The target is a DUF3768 domain-containing protein from Rhodobacterales.

Target sequence: MAASRTKVIQKLNDRFRMGDVIVPGTVVVTSGVQSLLAEAGGSMEALMSVVGSYDDFTEGNDPHGEHDFGKISFLLTDLFWKIDQYNTTYDGGSEDPTVLSITCRVLTIMLTEEY

Starting nanobody (VHH), numbered sequentially along the chain: QWQLVESGGGLVQAGGSLRLSCTASGFIARGAPMGWYRQTAGNEREWVAFILANGFTDYADSVKGRFTISRDNAKNTVYLQMNSLKPEDTAVYYCATPSYGEDFGRRRYPYWGQGTPVTVSS

The predicted pose of the binder on its target:
Amino acid sequence: MAASRTKVIQKLNDRFRMGDVIVPGTVVVTSGVQSLLAEAGGSMEALMSVVGSYDDFTEGNDPHGEHDFGKISFLLTDLFWKIDQYNTTYDGGSEDPTVLSITCRVLTIMLTEEY
Amino acid sequence: QWQLVESGGGLVQAGGSLRLSCTASGFIARGAPMGWYRQTAGNEREWVAFILANGFTDYADSVKGRFTISRDNAKNTVYLQMNSLKPEDTAVYYCATPSYGEDFGRRRYPYWGQGTPVTVSS
Repeated sequence: MAASRTKVIQKLNDRFRMGDVIVPGTVVVTSGVQSLLAEAGGSMEALMSVVGSYDDFTEGNDPHGEHDFGKISFLLTDLFWKIDQYNTTYDGGSEDPTVLSITCRVLTIMLTEEY
Repeated sequence: QWQLVESGGGLVQAGGSLRLSCTASGFIARGAPMGWYRQTAGNEREWVAFILANGFTDYADSVKGRFTISRDNAKNTVYLQMNSLKPEDTAVYYCATPSYGEDFGRRRYPYWGQGTPVTVSS
């Protein structure tokens, strides 16, 4: 049976979040998160491991099942991460997030107060 | 000069096993996240498996239960143990890692190896 469109989006978001190099996109950390890393001696690799292995999705916090938002604790600090799916020129959303050649994902990692 | 070097490919009978290695050097951080990918002639590379710095792993559906990714941080090497090989696993296998660099907010820069060919005969 073919996977649903939501499941395809979910798997592509998971792969992107883990660091799969063939899913196009960028990672953005806010200035608050940059300061946290610098001040606490954290590393981008450690941060991305926590974000990439996140699996605490529920119907309440992930009602559409796309795995595009979550909350983590890192360096004793609560952070949000989110994935947005843009077109390749970043002037609007992707016409079809299941198609890698027309979609650029942005993973943003921020302090919870920056949301 | 290559920062990632794959080895361990070769010819094997269907049902057999191979163990691929990906050794990182230079500025690739110890324990960096690492993926295995494969490519057949005329097709795009496809994702096979991934391992994160904290040991989390995930696999493409086509290889779950047959392939296992693992890491030896002392050797800065990631392995792909491939069991129960099938002719459709025939491909050139590559490892790759994302780089996040020191400049946040940049597009991920993949570092690819040169590849190691695997042929599974029927």

All structures and outcomes here are computed rather than measured, with each change in binding reflecting how a model judges that variant's predicted interface.

## Candidate 1

What does F104→G + R106→V, in the binder's CDR3, do to the starting complex?

Prediction: The pair is predicted to stabilize it. G104 gives up the phenylalanine's contacts with target V29, L37 and M44 and only grazes Q34. However, where R106 hardly reached target T26 and V27, V106 hydrogen-bonds to them through its backbone. Binder R108 also gains contact with target F16 and a hydrogen bond to the D20 backbone, suggesting that the loop settles differently. This becomes the current lead.

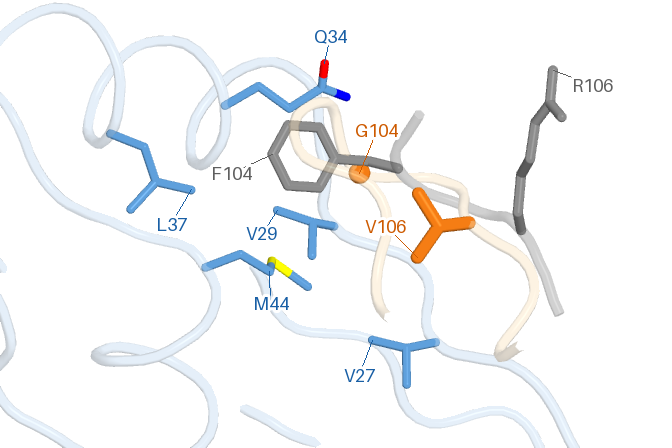
F104→G + R106→V, with old side chains gray, new ones orange, and target V27, V29, Q34, L37 and M44 blue. Dashes in these pictures mark polar contacts in a single prediction; the text follows the consensus of the predictions, so the two can differ.

## Candidate 2

How does the current lead respond to N54→L + Y100→V?

Prediction: Strong destabilization is expected. In CDR2, N54 hydrogen-bonds to target S49 and S53, while Y100 in CDR3 rests against target V27 and M48. The variant cannot be placed reliably, so its contacts are unknown. Leucine's lack of a polar group and valine's shorter reach could both matter.

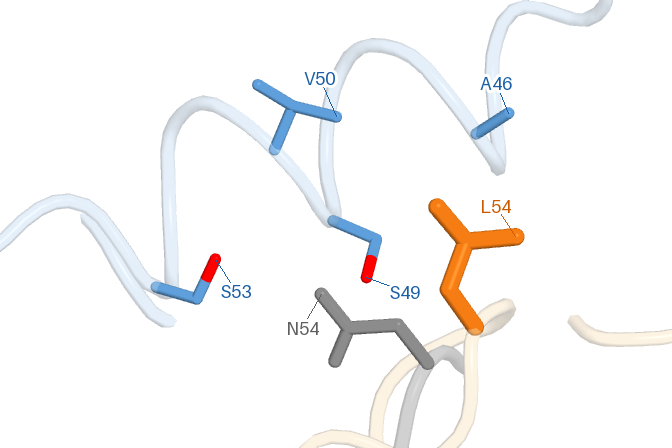
N54→L beside target A46, S49, V50 and S53.

## Candidate 3

What follows from A32→Y in CDR1 with P98→V + E102→L in CDR3?

Prediction: Together they stabilize the modelled complex. Y32 lies against target E45, which alanine only brushed, and V98 keeps proline's contacts with target G19 and V21. E102 had no lasting partner, whereas L102 meets target Q34 and M44, a plausible home for a nonpolar side chain. No mutation can be credited alone, and all are carried into the current lead.

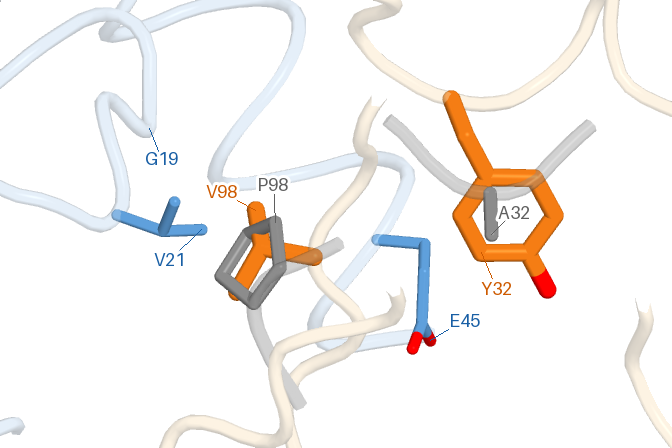
A32→Y + P98→V with target G19, V21 and E45.

## Candidate 4

What is the effect of F50→K + R108→W?

Prediction: The complex is predicted to be greatly destabilized. F50 in CDR2 covers target M18, G19 and D20. R108 in CDR3 touches target F16 and hydrogen-bonds to the backbone of D20, V23 and G25. No dependable arrangement emerges for the variant, but lysine may bury a charge, and tryptophan cannot reproduce arginine's spread of hydrogen-bond donors.

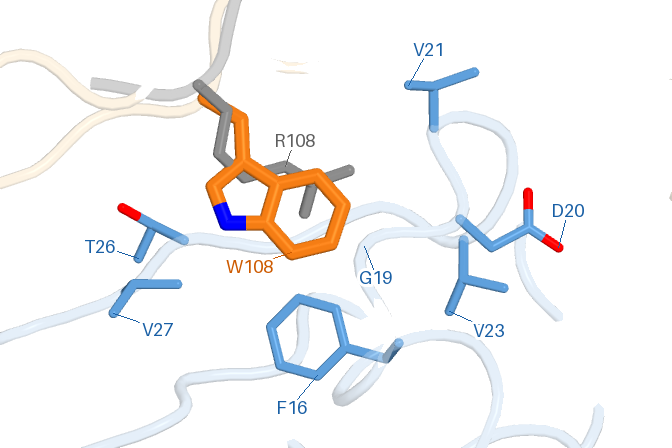
R108→W near target F16, D20, V23 and V27.

## Candidate 5

How does L102→R + P110→Y, within CDR3, fare?

Prediction: It destabilizes the computed complex. L102's contacts with target Q34 and M44 disappear, and arginine finds no steady replacement. Y110 meets target V21 as proline did. The lost leucine contacts are a plausible cause, though the bulkier tyrosine may contribute.

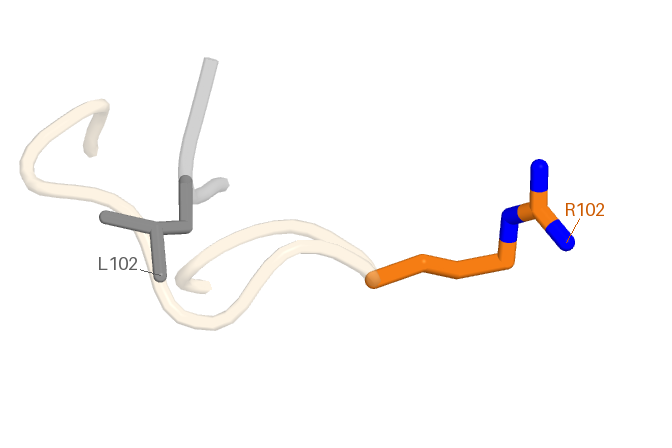
L102→R, with the old binder laid onto the new pose and no target residue near enough to draw.

## Candidate 6

What happens when CDR3 takes S99→P + P110→N?

Prediction: The model predicts a large destabilization. P99 loses serine's faint touch on target E45, while N110 still meets target V21. Nearby, binder V98 leaves target G19, and binder R108 loses its bonds to the target backbone at V23 and G25. Proline restricts backbone shape, so relocating one may distort the loop.

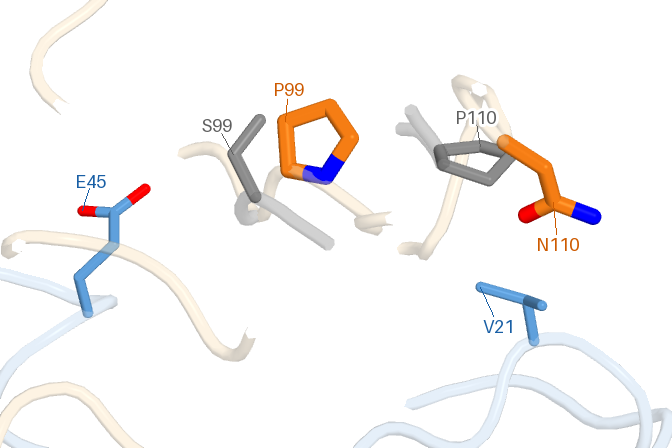
S99→P + P110→N with target V21 and E45.

## Candidate 7

What comes of exchanging aromatics through F56→Y + Y100→F?

Prediction: The exchange is predicted to destabilize the complex sharply. Y56 in CDR2 keeps target M18 and adds S53. F100 keeps target M44 and M48, but its backbone no longer bonds to E45, and binder V98 loses target G19. These modest shifts do not explain so large an effect, or show which hydroxyl change matters.

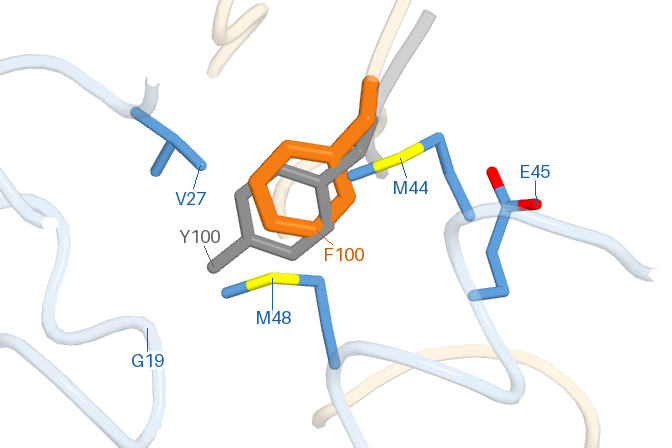
Y100→F among target G19, V27, M44, E45 and M48.

## Candidate 8

How does L52→Y + A53→N in CDR2 affect the complex?

Prediction: Severe destabilization is expected. N53 forms hydrogen bonds with target S49, which alanine scarcely reached. But where L52 spanned target M18, G52 and S53, Y52 retains only M18. Binder F56 and D58 also lose target M18, and binder N54 loses its bond to target S53. The larger side chains may push their neighbours away.

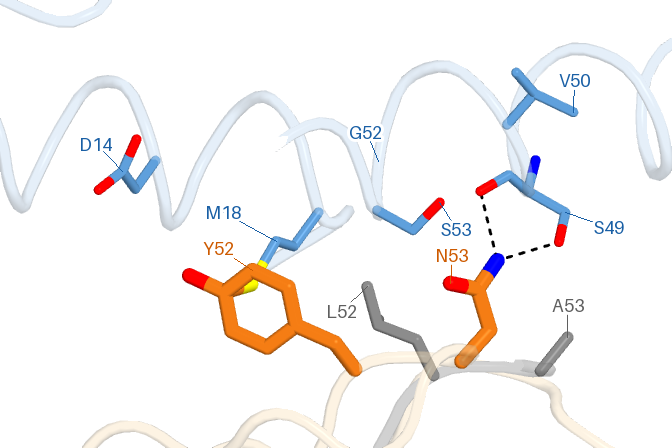
L52→Y + A53→N facing target M18, S49, G52 and S53.

## Candidate 9

What does S99→V + G101→E do in CDR3?

Prediction: Computed stability is essentially unchanged, and the current lead stays. S99 only skimmed target E45, G101 had no regular partner, and neither replacement engages the target. Binder Y100 gains target V27 but loses its backbone bond to E45, so that bond seems dispensable. Binder L102 also leaves target M44, and binder R108 releases target V23.

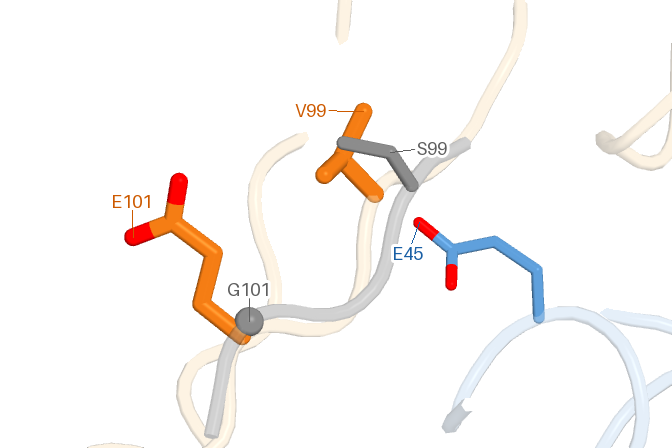
S99→V + G101→E with target E45.

## Candidate 10

What results from N54→D + F56→Y + Y100→F?

Prediction: The combination strongly destabilizes the predicted complex. In the current lead, these binder positions meet target S53, M18 and the M44/E45/M48 patch, respectively. The variant has no trustworthy placement to compare. The aromatic exchange was already very costly in candidate 7, so aspartate fails to rescue it, but its own effect is unknown.

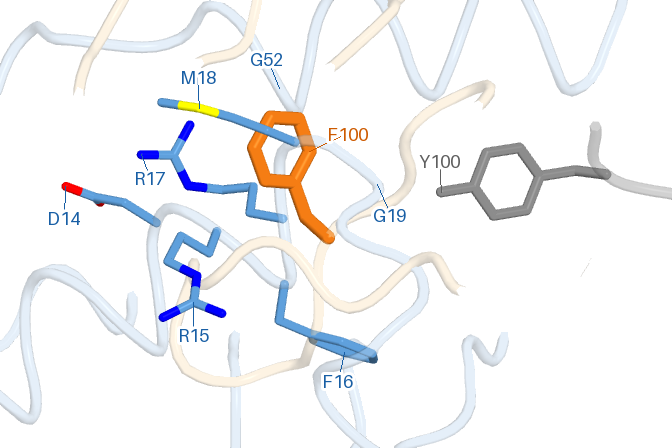
Y100→F, with the variant laid onto the earlier design's pose and target residues including R15, F16, M18 and G19.

## Candidate 11

How does the complex respond to P33→W in CDR1 with V98→F in CDR3?

Prediction: It is predicted to be destabilized. P33 hardly met target M18, whereas W33 bonds to its backbone and touches target G19 and V21. F98 contacts G19 and V21 too, as valine did. Binder Y100 loses its bond to target E45 and binder L102 loses target M44, but candidate 9 tolerated both losses. The contacts give no clear explanation, though the rings may crowd one another.

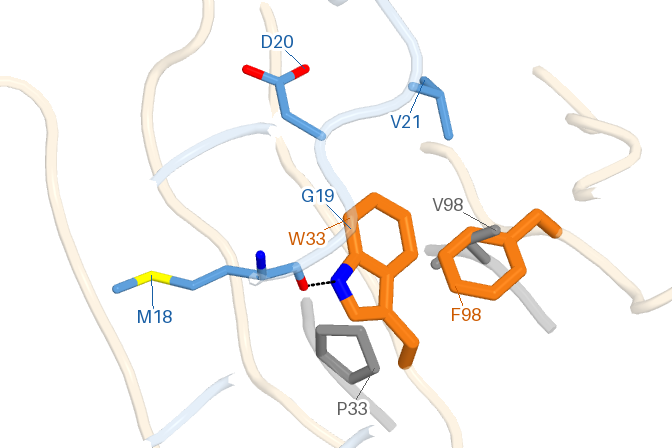
P33→W + V98→F beside target M18, G19, D20 and V21.

## Candidate 12

What about P33→Y + T97→F, in the same loops?

Prediction: A large loss of stability is computed. Y33 spreads over target M18, G19 and D20, while F97, like threonine, only grazes target V21. Binder Y32 gains bonds to the target backbone, but binder F50 loses target D20 and binder L52 loses target M18 and S53. The added bulk may displace CDR2.

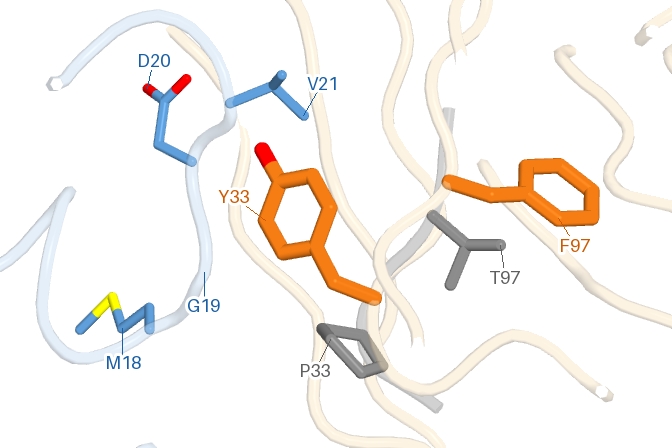
P33→Y + T97→F near target M18, G19, D20 and V21.

## Candidate 13

What is the outcome of V106→L + R108→K in CDR3?

Prediction: The pair is expected to destabilize the complex greatly. V106 in the current lead nestles against target V27, V29 and M44, and leucine does likewise. K108 keeps the bonds to the target backbone at D20 and V23 but loses G25 and the contact with F16. Arginine's broad, flat tip probably suits this site better, although leucine's effect is not isolated.

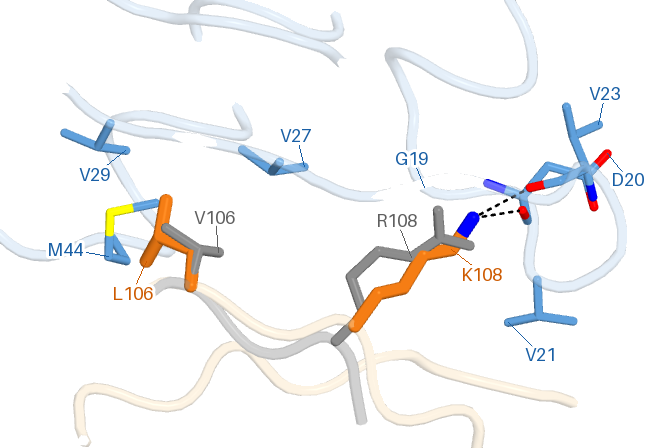
V106→L + R108→K with target D20, V23, V27, V29 and M44.

## Candidate 14

How does Y32→D + D58→N + Y100→H, spread across the CDRs, fare?

Prediction: It heavily destabilizes the modelled complex. D32 puts a negative charge beside target E45, where tyrosine lay. N58 keeps target M18 but forfeits the salt bridge to K11. H100 still meets target M44 and M48, while binder V106 loses target V29 and M44. Poorer charge pairing is a likely contributor.

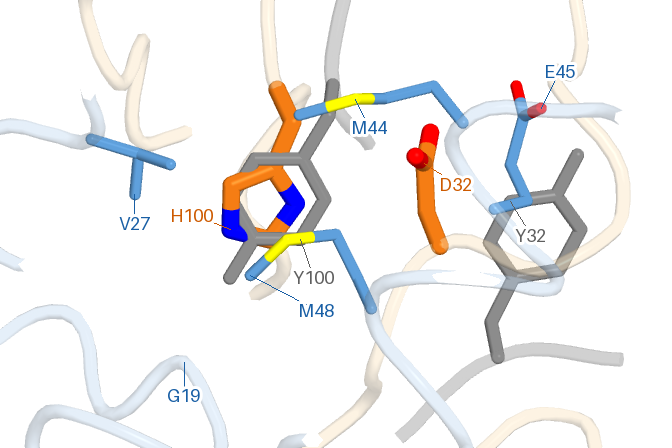
Y32→D + Y100→H near target M44, E45 and M48.

## Candidate 15

What does F50→H + V106→S do?

Prediction: Modelled stability stays about level, so the current lead is kept. H50 holds target M18 and D20 but not G19. S106 trades valine's nonpolar contacts for backbone hydrogen bonds with target T26 and V27. A flat ring at binder position 50 and a compact residue at 106 may be enough.

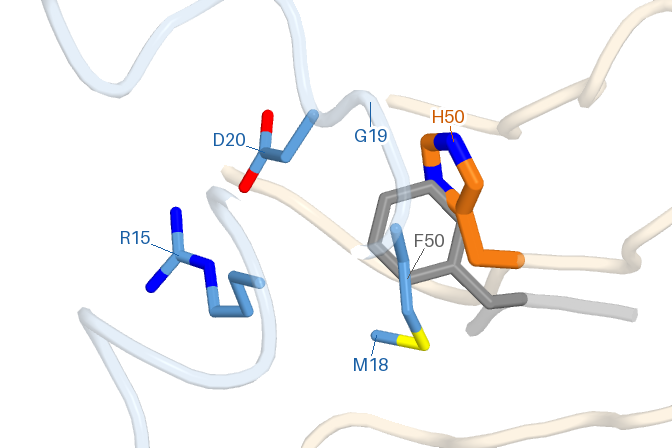
F50→H against target R15, M18, G19 and D20.

## Candidate 16

What follows from L52→F + N54→S in CDR2?

Prediction: Marked destabilization is predicted. F52 keeps target M18 and G52 but exchanges S53 for S49. The shorter S54 loses asparagine's hydrogen bond to target S53 and finds no lasting partner. Both positions thus release S53, which may underlie the large effect.

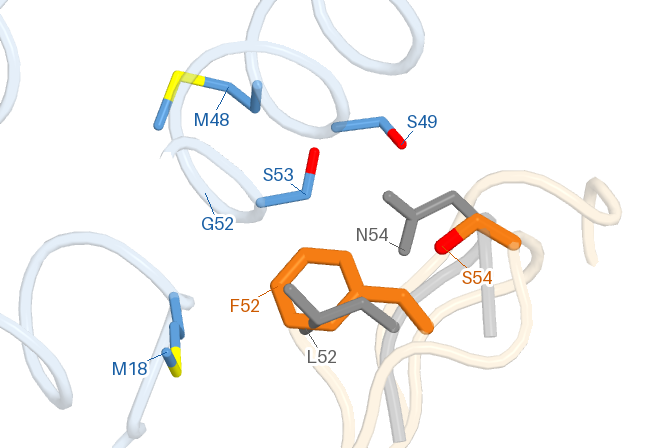
L52→F + N54→S with target M18, S49, G52 and S53.

## Candidate 17

How does R30→S + P33→N in CDR1 affect the complex?

Prediction: The pair is predicted to stabilize it. Neither residue at position 30 engages the target steadily. N33 replaces proline's glancing contact with a hydrogen bond to the target M18 backbone and touches target S49. Binder N54 also gains a bond to the S49 backbone, although binder V98 loses target G19. Asparagine may fit where larger rings do not, but S30 could contribute indirectly. Both mutations join the current lead.

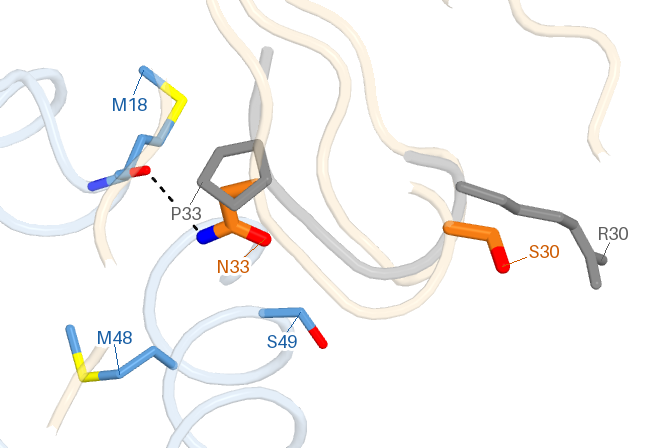
R30→S + P33→N with target M18, M48 and S49.

## What this target wants

Candidate 17 is the best design overall, with a predicted complex far more stable than the starting one. It carries R30→S + A32→Y + P33→N + P98→V + E102→L + F104→G + R106→V.

Final sequence: QWQLVESGGGLVQAGGSLRLSCTASGFIASGYNMGWYRQTAGNEREWVAFILANGFTDYADSVKGRFTISRDNAKNTVYLQMNSLKPEDTAVYYCATVSYGLDGGVRRYPYWGQGTPVTVSS

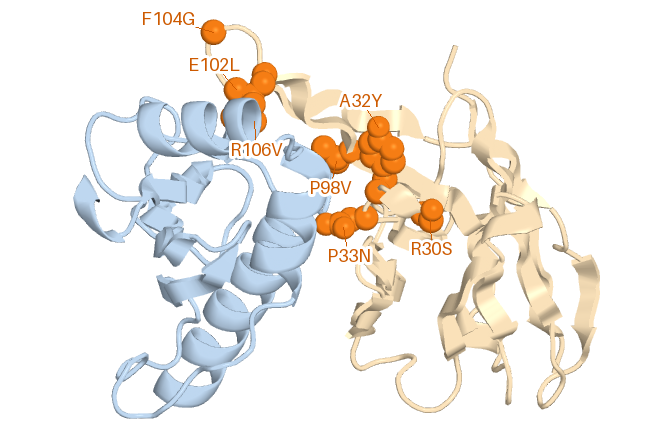
The final complex, with the target pale blue, the binder pale orange and side chains that differ from the start as orange spheres.

Around the target's M18–I22 stretch, the predictions favor a close, largely nonpolar cover: a ring at binder position 50, with V98 and P110. Framework Y37 and W112 also sit here, and binder D61 pairs with target K11, though these were never varied. The target's exposed backbone appears to suit hydrogen-bond donors, namely asparagine at binder position 33 and arginine at 108.

Near target S49 and S53, the favored binder residues are leucine at 52, asparagine at 54 and phenylalanine at 56. The hydrophobic surface of target V27, V29, M44 and M48 is best served by tyrosine at 100, leucine at 102 and a compact residue at 106, accompanied by glycine at 104. Binder Y32 gives target E45 an uncharged neighbour.

Because the mutations came in groups, the cautions are inferences. The predictions disfavor large rings at binder positions 33 and 52, negative charge at 32, relocated prolines in CDR3, and even conservative replacements of Y100 or R108. They also suggest that a new contact is worth little if making it pulls neighbouring residues off the target.